The target is a DUF4279 domain-containing protein from Streptomyces cinereoruber.

Target sequence: MTAVWGSVATSLTVTGAGADVQAVERALDPVRAAAEERPGMSVRYGPDEWTFTVDALFSADPDEQIAALAALVEPRIDRIGDLARSGCLVRIDVSGTLGTRERLVFSARSAERLAALGLPLSFTTLMKDGIPSEDPLAWLDPPRSS

Starting minibinder sequence: PPTVELIAWETDRGREHVLGPAGGPLPGDHLDDESVRLPADDPRADDPEALRRRRYRVSADALRRIAALARAQ

Predicted structure:
Amino acid sequence: MTAVWGSVATSLTVTGAGADVQAVERALDPVRAAAEERPGMSVRYGPDEWTFTVDALFSADPDEQIAALAALVEPRIDRIGDLARSGCLVRIDVSGTLGTRERLVFSARSAERLAALGLPLSFTTLMKDGIPSEDPLAWLDPPRSS
Amino acid sequence: PPTVELIAWETDRGREHVLGPAGGPLPGDHLDDESVRLPADDPRADDPEALRRRRYRVSADALRRIAALARAQ
């Protein structure tokens, strides 16, 4: 049995976006436009943050989320570099909810594609409440000694 | 196909997250904890969900090395 992350989402976040909203829009408007056409893709504006998200409505498969995000980011990587040089922080994030021994699994190809973008990458976890089991043997694979 | 996994578990130091080739979290711990402690007067400081959130940074070089290890298996 493989327990996987819940609510997996992959996002591109620009922090410092409030300093020059037009520069962010010039770099990323095609991403916003794609998000408006597809369920499970969205753009969110905060006071100093612009975030594009591919979530589980688009696909629960992290490889599909990563491929969709990378396809939109790769053609704009030079413009994204311009944002970073202007003082923005641009980051890719993979997030989800998990308990102990739950895992996110994705292909080595997806990992290489993310690395090739050259952008800071983070994983954001929301740990489920509580210790995973009051019976520690419940987490062992068969056979169990008891 | 070669795969990579991120695993979380409890240790005596708290929760840890390890990124590595599927089948084992090797080599070691490649995640830098970027979690931000909320100031005491932040309204989110009393939100249990915000307190359980952790963020871990991975460098592109580390991710490439982990992908290469996964392919070698």

All structures and binding effects described here are computed, not measured.

Trial 1 is V4W+R54Q. Binder Val4, in strand 1, rests against target Phe106 and shares a backbone hydrogen bond with it, while binder Arg54, in strand 3, pairs with the backbone of target Thr125. The mutations are predicted to weaken binding greatly. No reliable bound structure emerges. Tryptophan may be too bulky for a site that suits valine, though its effect can't be separated from that of R54Q. The starting design remains the parent sequence.

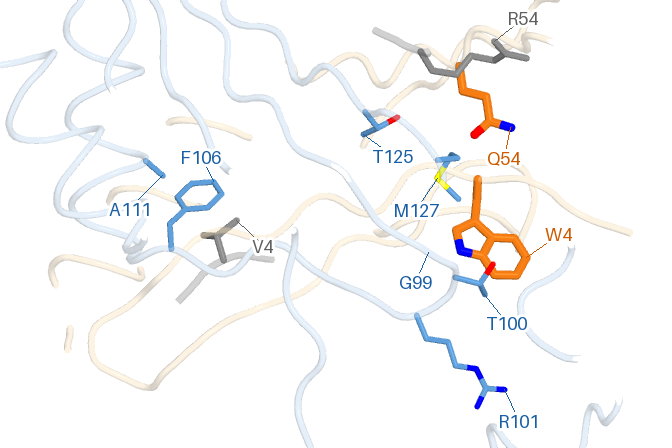
V4W+R54Q overlaid on the earlier pose, with old side chains in gray, new ones in orange, and target residues, including Phe106 and Thr125, in blue. In every panel, a dashed line is a polar contact in that particular model; the text follows the consensus of the predictions, so the two can differ.

Trial 2 is H17F+R52Q. Binder His17, in strand 2, only grazes target Thr125. Binder Arg52, in helix 1, touches target Leu126, hydrogen-bonds to the Met127 backbone and forms a salt bridge with Asp129. The pair is predicted to be harmless, but offers no gain and isn't kept. Phe17 lies against target Leu98 and Thr125, and Gln52 makes only a backbone bond with Met127. Either the salt bridge matters little or the added packing offsets its loss.

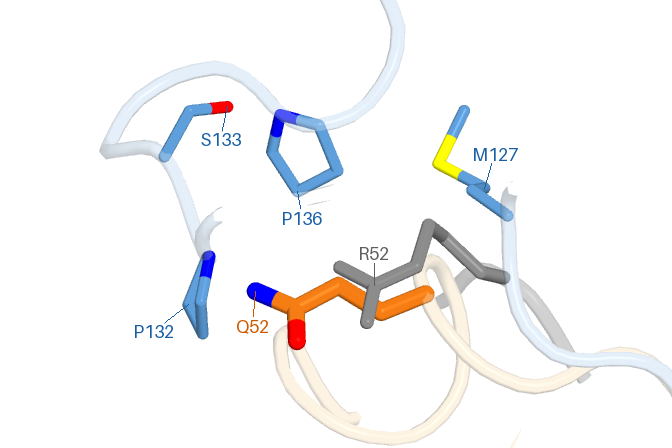
R52Q near target Met127 and Pro132, with the old binder overlaid on the new pose.

Trial 3, A8V+A67L, enlarges two binder alanines. Ala8, in strand 1, touches target Leu98 and pairs with the Arg101 backbone, and Ala67, in helix 2, sits against target Ala108 and Glu112. This is expected to reduce affinity. Val8 also reaches target Thr125 and Leu67 reaches Ala111, but the binder shifts and its Ala60 leaves target Ala115. The extra bulk probably disturbs a close fit at one or both sites.

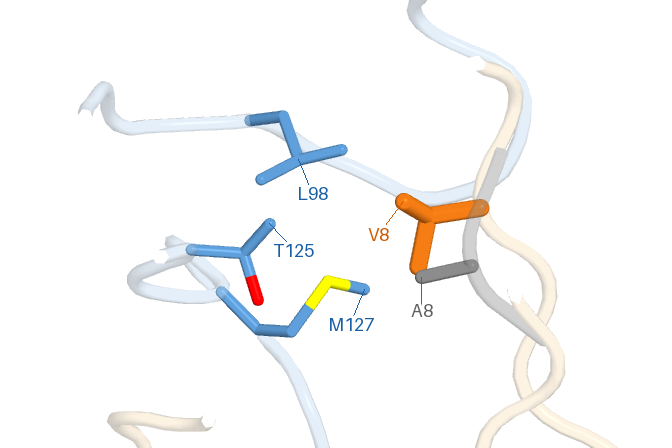
A8V beside target Leu98, Thr125 and Met127.

Trial 4 is E49S+R53Q+L63G. Binder Glu49 brushes target Leu126, Arg53 lies on target Thr124, and Leu63, in helix 2, covers target Ala111 and Ala115. The variant is expected to be a much weaker binder, and it can't be placed on the target with confidence. L63G is the likeliest cause, since glycine removes a hydrophobic side chain and tends to destabilize helices, but the mutation isn't tested alone.

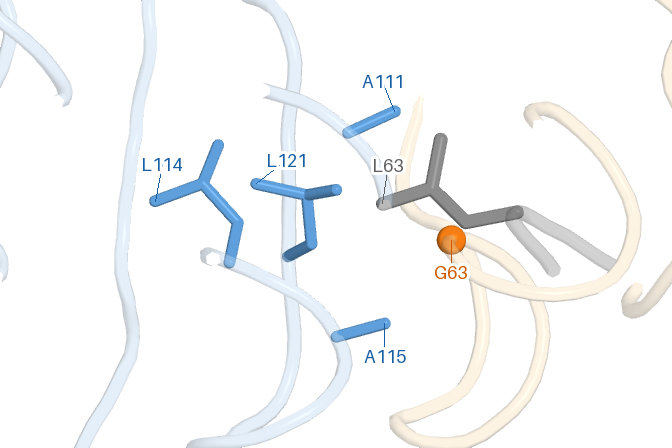
L63G among target Ala111, Leu114, Ala115 and Leu121.

Trial 5 is W9Q+R15K. Binder Trp9 has marginal contact with target Thr100, and binder Arg15, in strand 2, leans on target Met127. Predicted affinity is about the same, so the parent sequence stays. Gln9 has no lasting target contact, while Lys15 still meets Met127. The tryptophan seems to contribute little, and lysine's aliphatic stem can presumably stand in for arginine's.

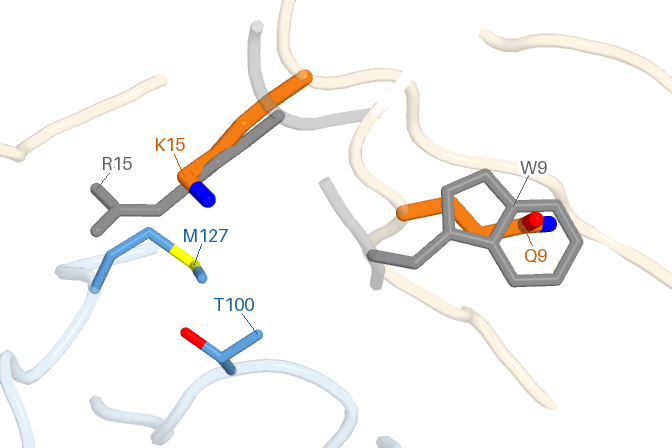
W9Q+R15K near target Thr100 and Met127, with the old binder overlaid on the new pose.

Trial 6 is L6D+W9T. Binder Leu6, in strand 1, nestles against target Trp5 and Phe123 and pairs with the Leu104 backbone, while binder Trp9 skims target Thr100. These mutations are expected to hurt. Asp6 holds no steady contact, Thr9 ends up near target Pro143 and Arg144, and the binder shifts so that its Leu19 pairs with Leu104 instead. The cost of burying a carboxylate among aromatic rings probably displaces strand 1.

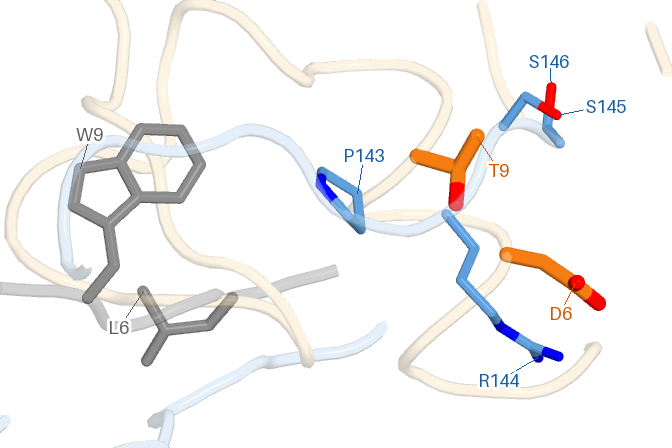
L6D+W9T near target Pro143 and Arg144, with the old binder overlaid on the new pose.

Trial 7 is L19I+R55K. Binder Leu19 just reaches target Phe106. Binder Arg55, in strand 3, touches target Ser122 and hydrogen-bonds to Thr124, close to the like charge of Arg91. The pair is predicted to be neutral and isn't carried forward. Ile19 contacts target Phe123, and Lys55 adds a salt bridge to target Asp93. It remains near Arg91, and the new contacts don't explain the lack of gain.

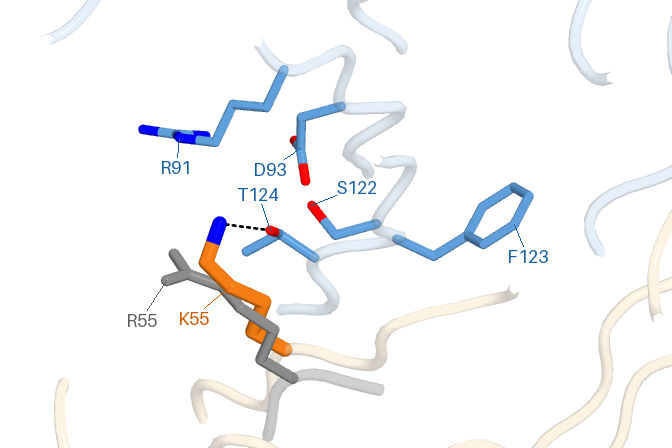
R55K with target Arg91, Asp93 and Thr124, with the old binder overlaid on the new pose.

Trial 8 is I7V+R15Y. Binder Ile7 lightly touches target Glu102 and Arg103, and binder Arg15 rests on target Met127. Together the mutations are expected to enhance affinity, and both enter the parent sequence. Val7 settles against target Arg101 and Arg103, Tyr15 keeps the Met127 contact, and binder Glu5 now packs against its salt-bridge partner, target Arg103. The smaller valine may let strand 1 sit closer, and aromatic rings pair well with methionine, so either could be responsible.

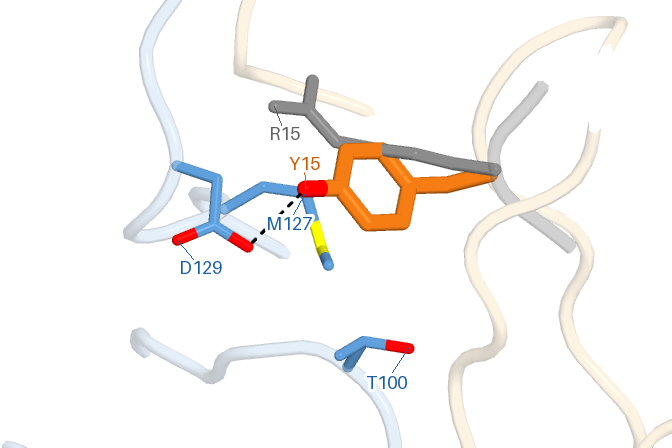
R15Y near target Thr100, Met127 and Asp129, with the old binder overlaid on the new pose.

Trial 9 is T3A+A60T. Binder Thr3 lies against target Val105 and Phe106, and binder Ala60, in helix 2, touches target Ala115. This combination is predicted to be helpful and becomes the parent sequence. Ala3 only skims the target, whereas Thr60 spans target Ala115 and Gly118. Threonine may fill a little space at the end of the target helix, although a benefit from trimming position 3 can't be excluded.

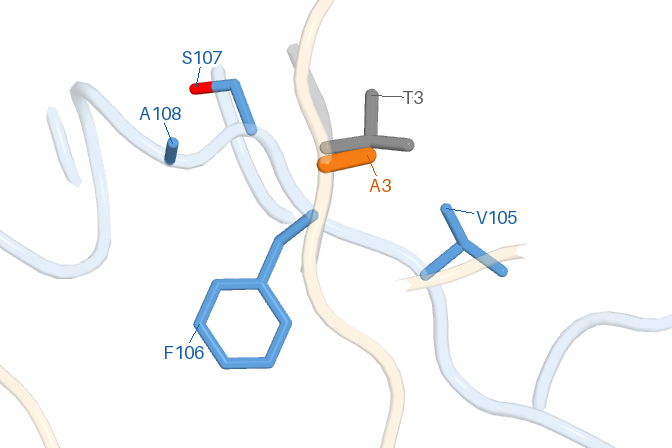
T3A beside target Val105, Phe106, Ser107 and Ala108.

Trial 10 is R52M+R53K. In the current parent sequence, Arg52 touches target Leu126 and Gly130 and bonds to the Met127 backbone, and Arg53 lies on target Thr124. Little change in affinity is expected, and neither mutation is kept. Met52 preserves the backbone pairing and contacts target Gly130 and Ile131, while Lys53 stays on Thr124. As in trial 2, position 52 appears not to need a positive charge.

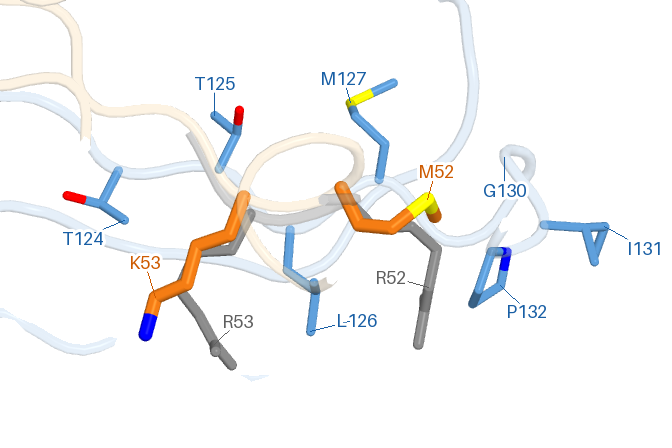
R52M+R53K along target Thr124, Met127, Gly130 and Ile131.

Trial 11 is G20Q+R52L+Y56W. Binder Gly20 has no stable target contact, Arg52 meets target Leu126, Met127 and Gly130, and Tyr56, in strand 3, pairs with the backbone of target Phe123. The set is predicted to strengthen binding, and all three join the parent sequence. Trp56 keeps the pairing and adds both packing and a hydrogen bond with target Thr125. Leu52 contacts target Gly130 and Ile131, and Gln20 grazes target Arg103. Elsewhere, binder Tyr15, Arg44 and Leu51 engage target Trp139. Since Met52 made similar contacts without a predicted gain, Trp56 is a plausible contributor, but no variant isolates it.

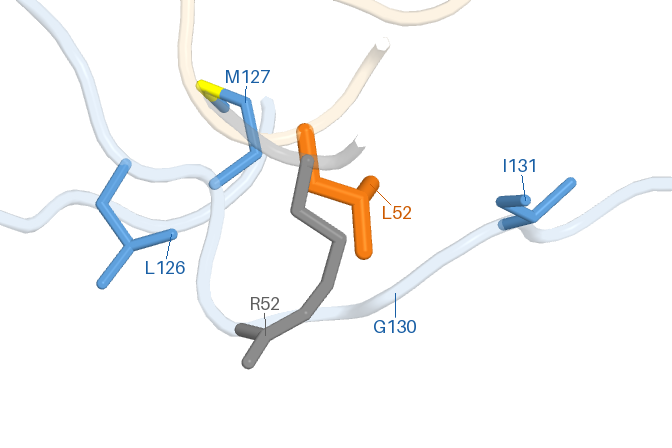
R52L with target Leu126, Met127, Gly130 and Ile131.

Trial 12 is V4Y+E5A+R55N. Binder Val4 sits on target Phe106, Glu5 touches target Val105 and forms a salt bridge with Arg103, and Arg55 contacts target Arg91 and Ser122. These mutations are expected to reduce affinity sharply, and no dependable complex is modelled. The resemblance to trial 1 suggests that position 4 lacks room for a large ring, though losing the salt bridge or Arg55 may also matter.

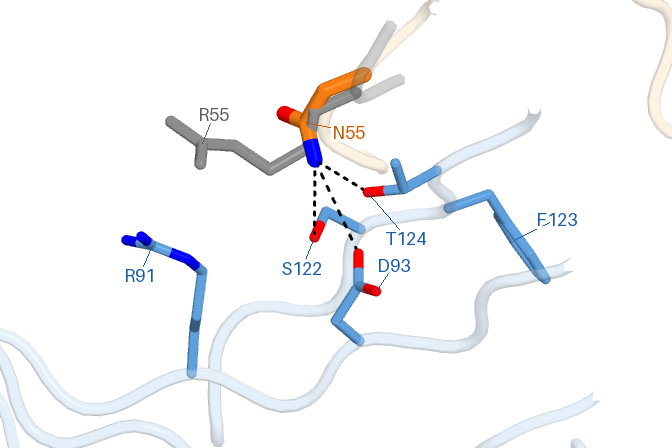
R55N near target Arg91, Asp93, Ser122 and Thr124.

Trial 13 is E10H+L63Y. Binder Glu10 touches target Pro132 and bonds through its backbone to Thr100, while binder Leu63 covers target Ala111 and Ala115. The result is expected to be a weaker binder. His10 keeps the old contacts. Tyr63 leaves Ala115 and reaches target Phe106, Leu121 and Phe123, and binder Tyr15 and Arg44 lose target Trp139. The ring may crowd this hydrophobic patch, so touching more residues need not mean a better fit.

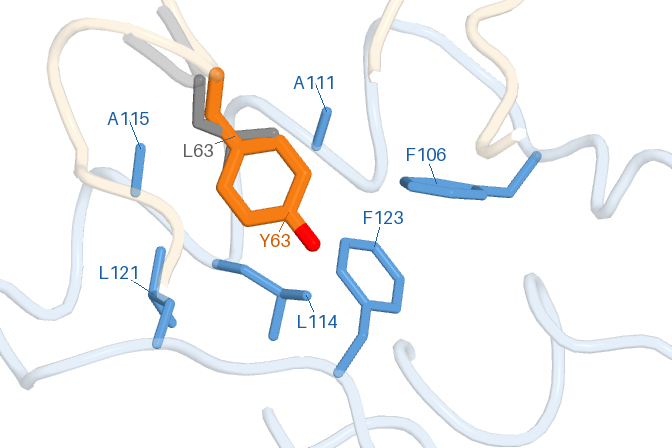
L63Y among target Phe106, Ala111, Leu121 and Phe123.

Trial 14 is P48A+R54M+R57G. Binder Pro48, in helix 1, tucks against target Ile131, Pro136 and Leu140. In strand 3, Arg54 pairs with target Thr125 and Arg57 brushes target Leu121 and Ser122. The combination is predicted to be harmful. Met54 keeps the backbone bond, but Ala48 loses the proline's contacts, and binder Tyr15 and Arg44 release target Trp139. Lost hydrophobic packing is a likely cause, and Gly57 may also loosen the strand.

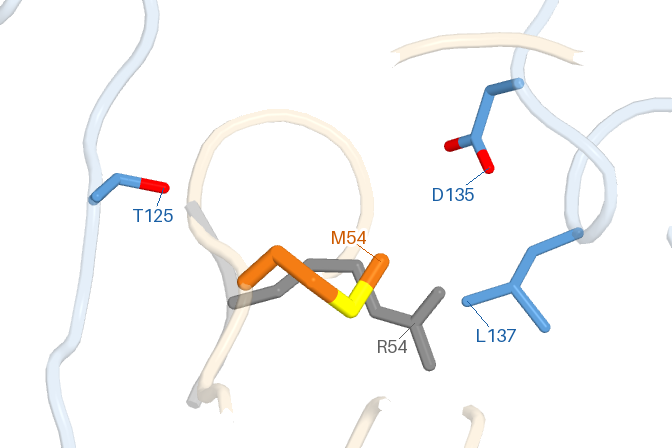
R54M with target Thr125, Asp135 and Leu137.

Trial 15 is V7R+L26P+W56R. Binder Val7 contacts target Arg101 and Arg103, the binder's loop residue Leu26 also touches Arg101, and Trp56 engages target Phe123 and Thr125. The mutations are predicted to weaken binding. Arg7 puts a positive charge beside Arg103, Pro26 falls out of contact, and Arg56 retains only the backbone bond to Phe123. Repulsion and the loss of the indole's interactions could both contribute.

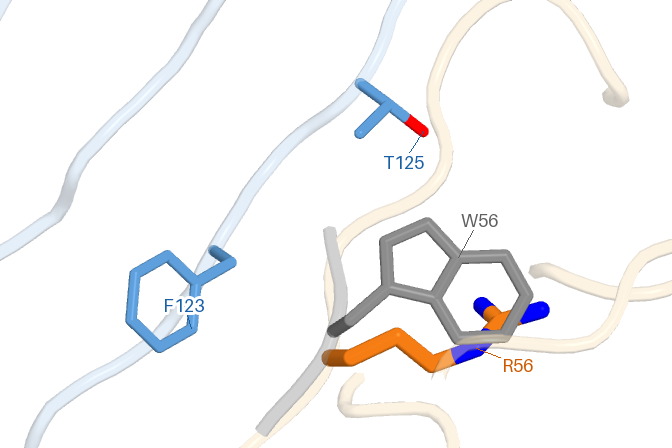
W56R beside target Phe123 and Thr125.

Trial 16 is G14F+L26D. Binder Gly14 is on the fringe of target Trp139, and binder Leu26 leans on target Arg101. This pair is predicted to be harmless but no improvement, so the parent sequence stands. Phe14 only grazes target Pro132, while Asp26 forms a salt bridge with target Arg103. An acid suits these arginines, but the bridge may merely compensate for the lost packing.

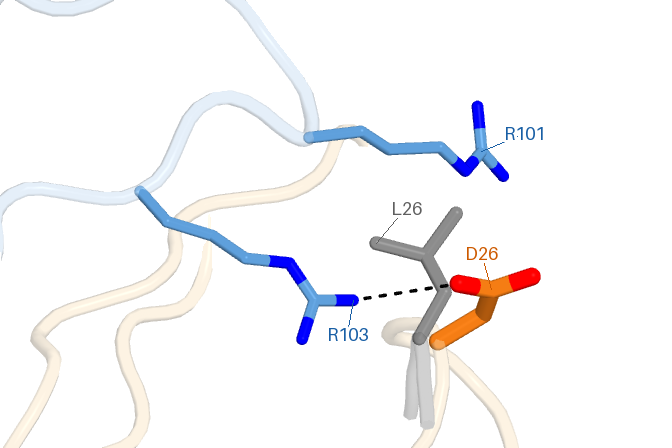
L26D with target Arg101 and Arg103.

Trial 17 is T11L+W56N+V58F. Binder Thr11 skims target Trp139, Trp56 engages target Phe123 and Thr125, and Val58, just past strand 3, pairs with target Leu121 and packs against it and Phe123. The set is expected to hurt badly. Leu11 brushes target Pro132, Phe58 adds target Ser122, and Asn56 loses Thr125. Binder Tyr15, Arg44 and Leu51 all lose Trp139. With trial 15, this suggests that Trp56 supports the surrounding interface, although crowding by Phe58 is also possible.

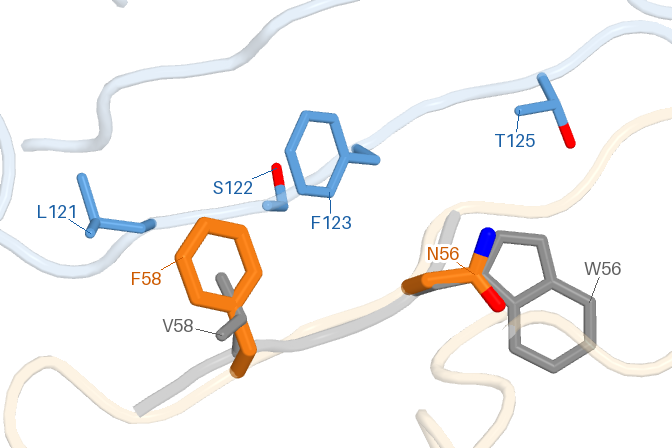
W56N+V58F along target Leu121, Ser122, Phe123 and Thr125.

Trial 18 is E5D+A45V. Binder Glu5 bridges to target Arg103 and touches Val105, while Ala45, in a binder loop, just reaches target Leu140. Affinity is expected to stay about level, and the mutations aren't adopted. Asp5 keeps the salt bridge but loses Val105. Val45 gains a backbone bond with target Asp141 as binder Arg44 loses its bond to target Trp139. These small trades plausibly cancel.

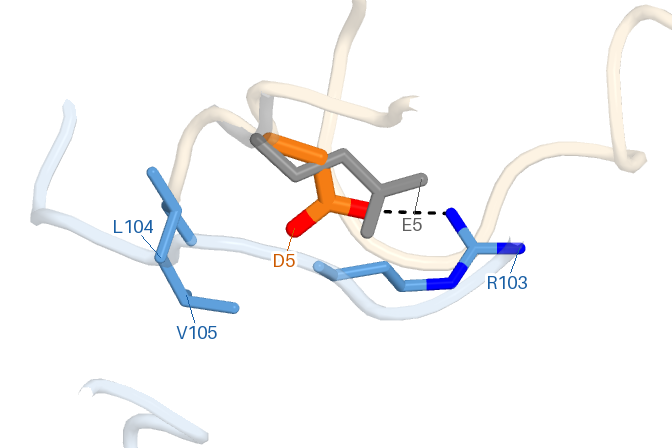
E5D beside target Arg103, Leu104 and Val105.

Trial 19 is R53Y+R71P. Binder Arg53 lies on target Thr124, and Arg71, near the end of helix 2, forms a salt bridge with target Glu112. The pair is predicted to be very harmful. Tyr53 keeps Thr124 and adds target Pro143, but Pro71 loses Glu112, and binder Glu10 and Tyr15 lose contacts too. Proline removes the charge and may fray the helix, making it the likelier cause, though Tyr53 could share the blame.

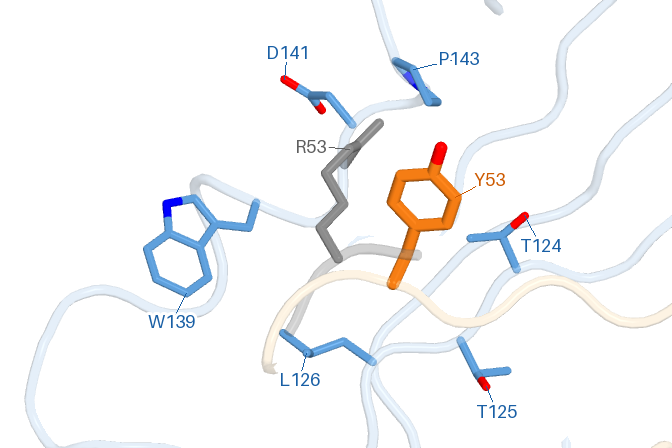
R53Y near target Thr124, Trp139 and Pro143.

The best design is the parent sequence from trial 11, carrying T3A+I7V+R15Y+G20Q+R52L+Y56W+A60T. It is expected to be a much stronger binder than the starting design, and its interface is modelled with confidence.

Final sequence: PPAVELVAWETDRGYEHVLQPAGGPLPGDHLDDESVRLPADDPRADDPEALLRRRWRVSTDALRRIAALARAQ

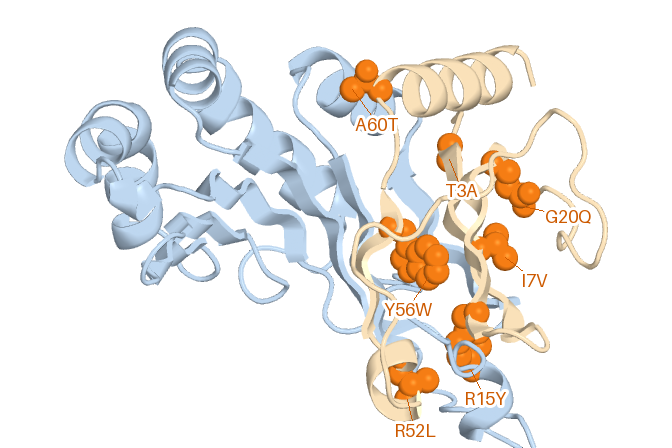
The final complex, with the target in pale blue, the binder in pale orange and side chains that differ from the start as orange spheres.

The predictions favor a binder that pairs its backbone with two stretches of the target. Binder positions 4, 6 and 8 bond to target Phe106, Leu104 and Arg101, while positions 52, 54, 56 and 58 bond to target Met127, Thr125, Phe123 and Leu121. Side-chain preferences are inferences, because every trial combines mutations. Strand 1 appears to want modest nonpolar residues (Val4, Leu6, Val7 and Ala8), plus an acid at position 5 facing target Arg103. Helix 2 fits the target helix with Thr60, Leu63 and a small Ala67, and its Arg71 matches target Glu112. Aromatics are favored at binder position 56, where tryptophan meets target Thr125, and at 15, where tyrosine meets target Met127 and Trp139. Binder Pro48, Leu51 and Leu52 extend the hydrophobic contact over target Ile131, Trp139 and Leu140, although position 52 tolerates several side chains.

The predictions argue against large rings at binder positions 4, 58 and 63, an acid at 6, a positive charge at 7, added bulk at 8 and 67 together, and glycine or proline at the contact positions of helix 2. They also favor keeping Pro48 and Trp56, along with the contacts to target Trp139, which several of the variants with weaker predicted binding give up.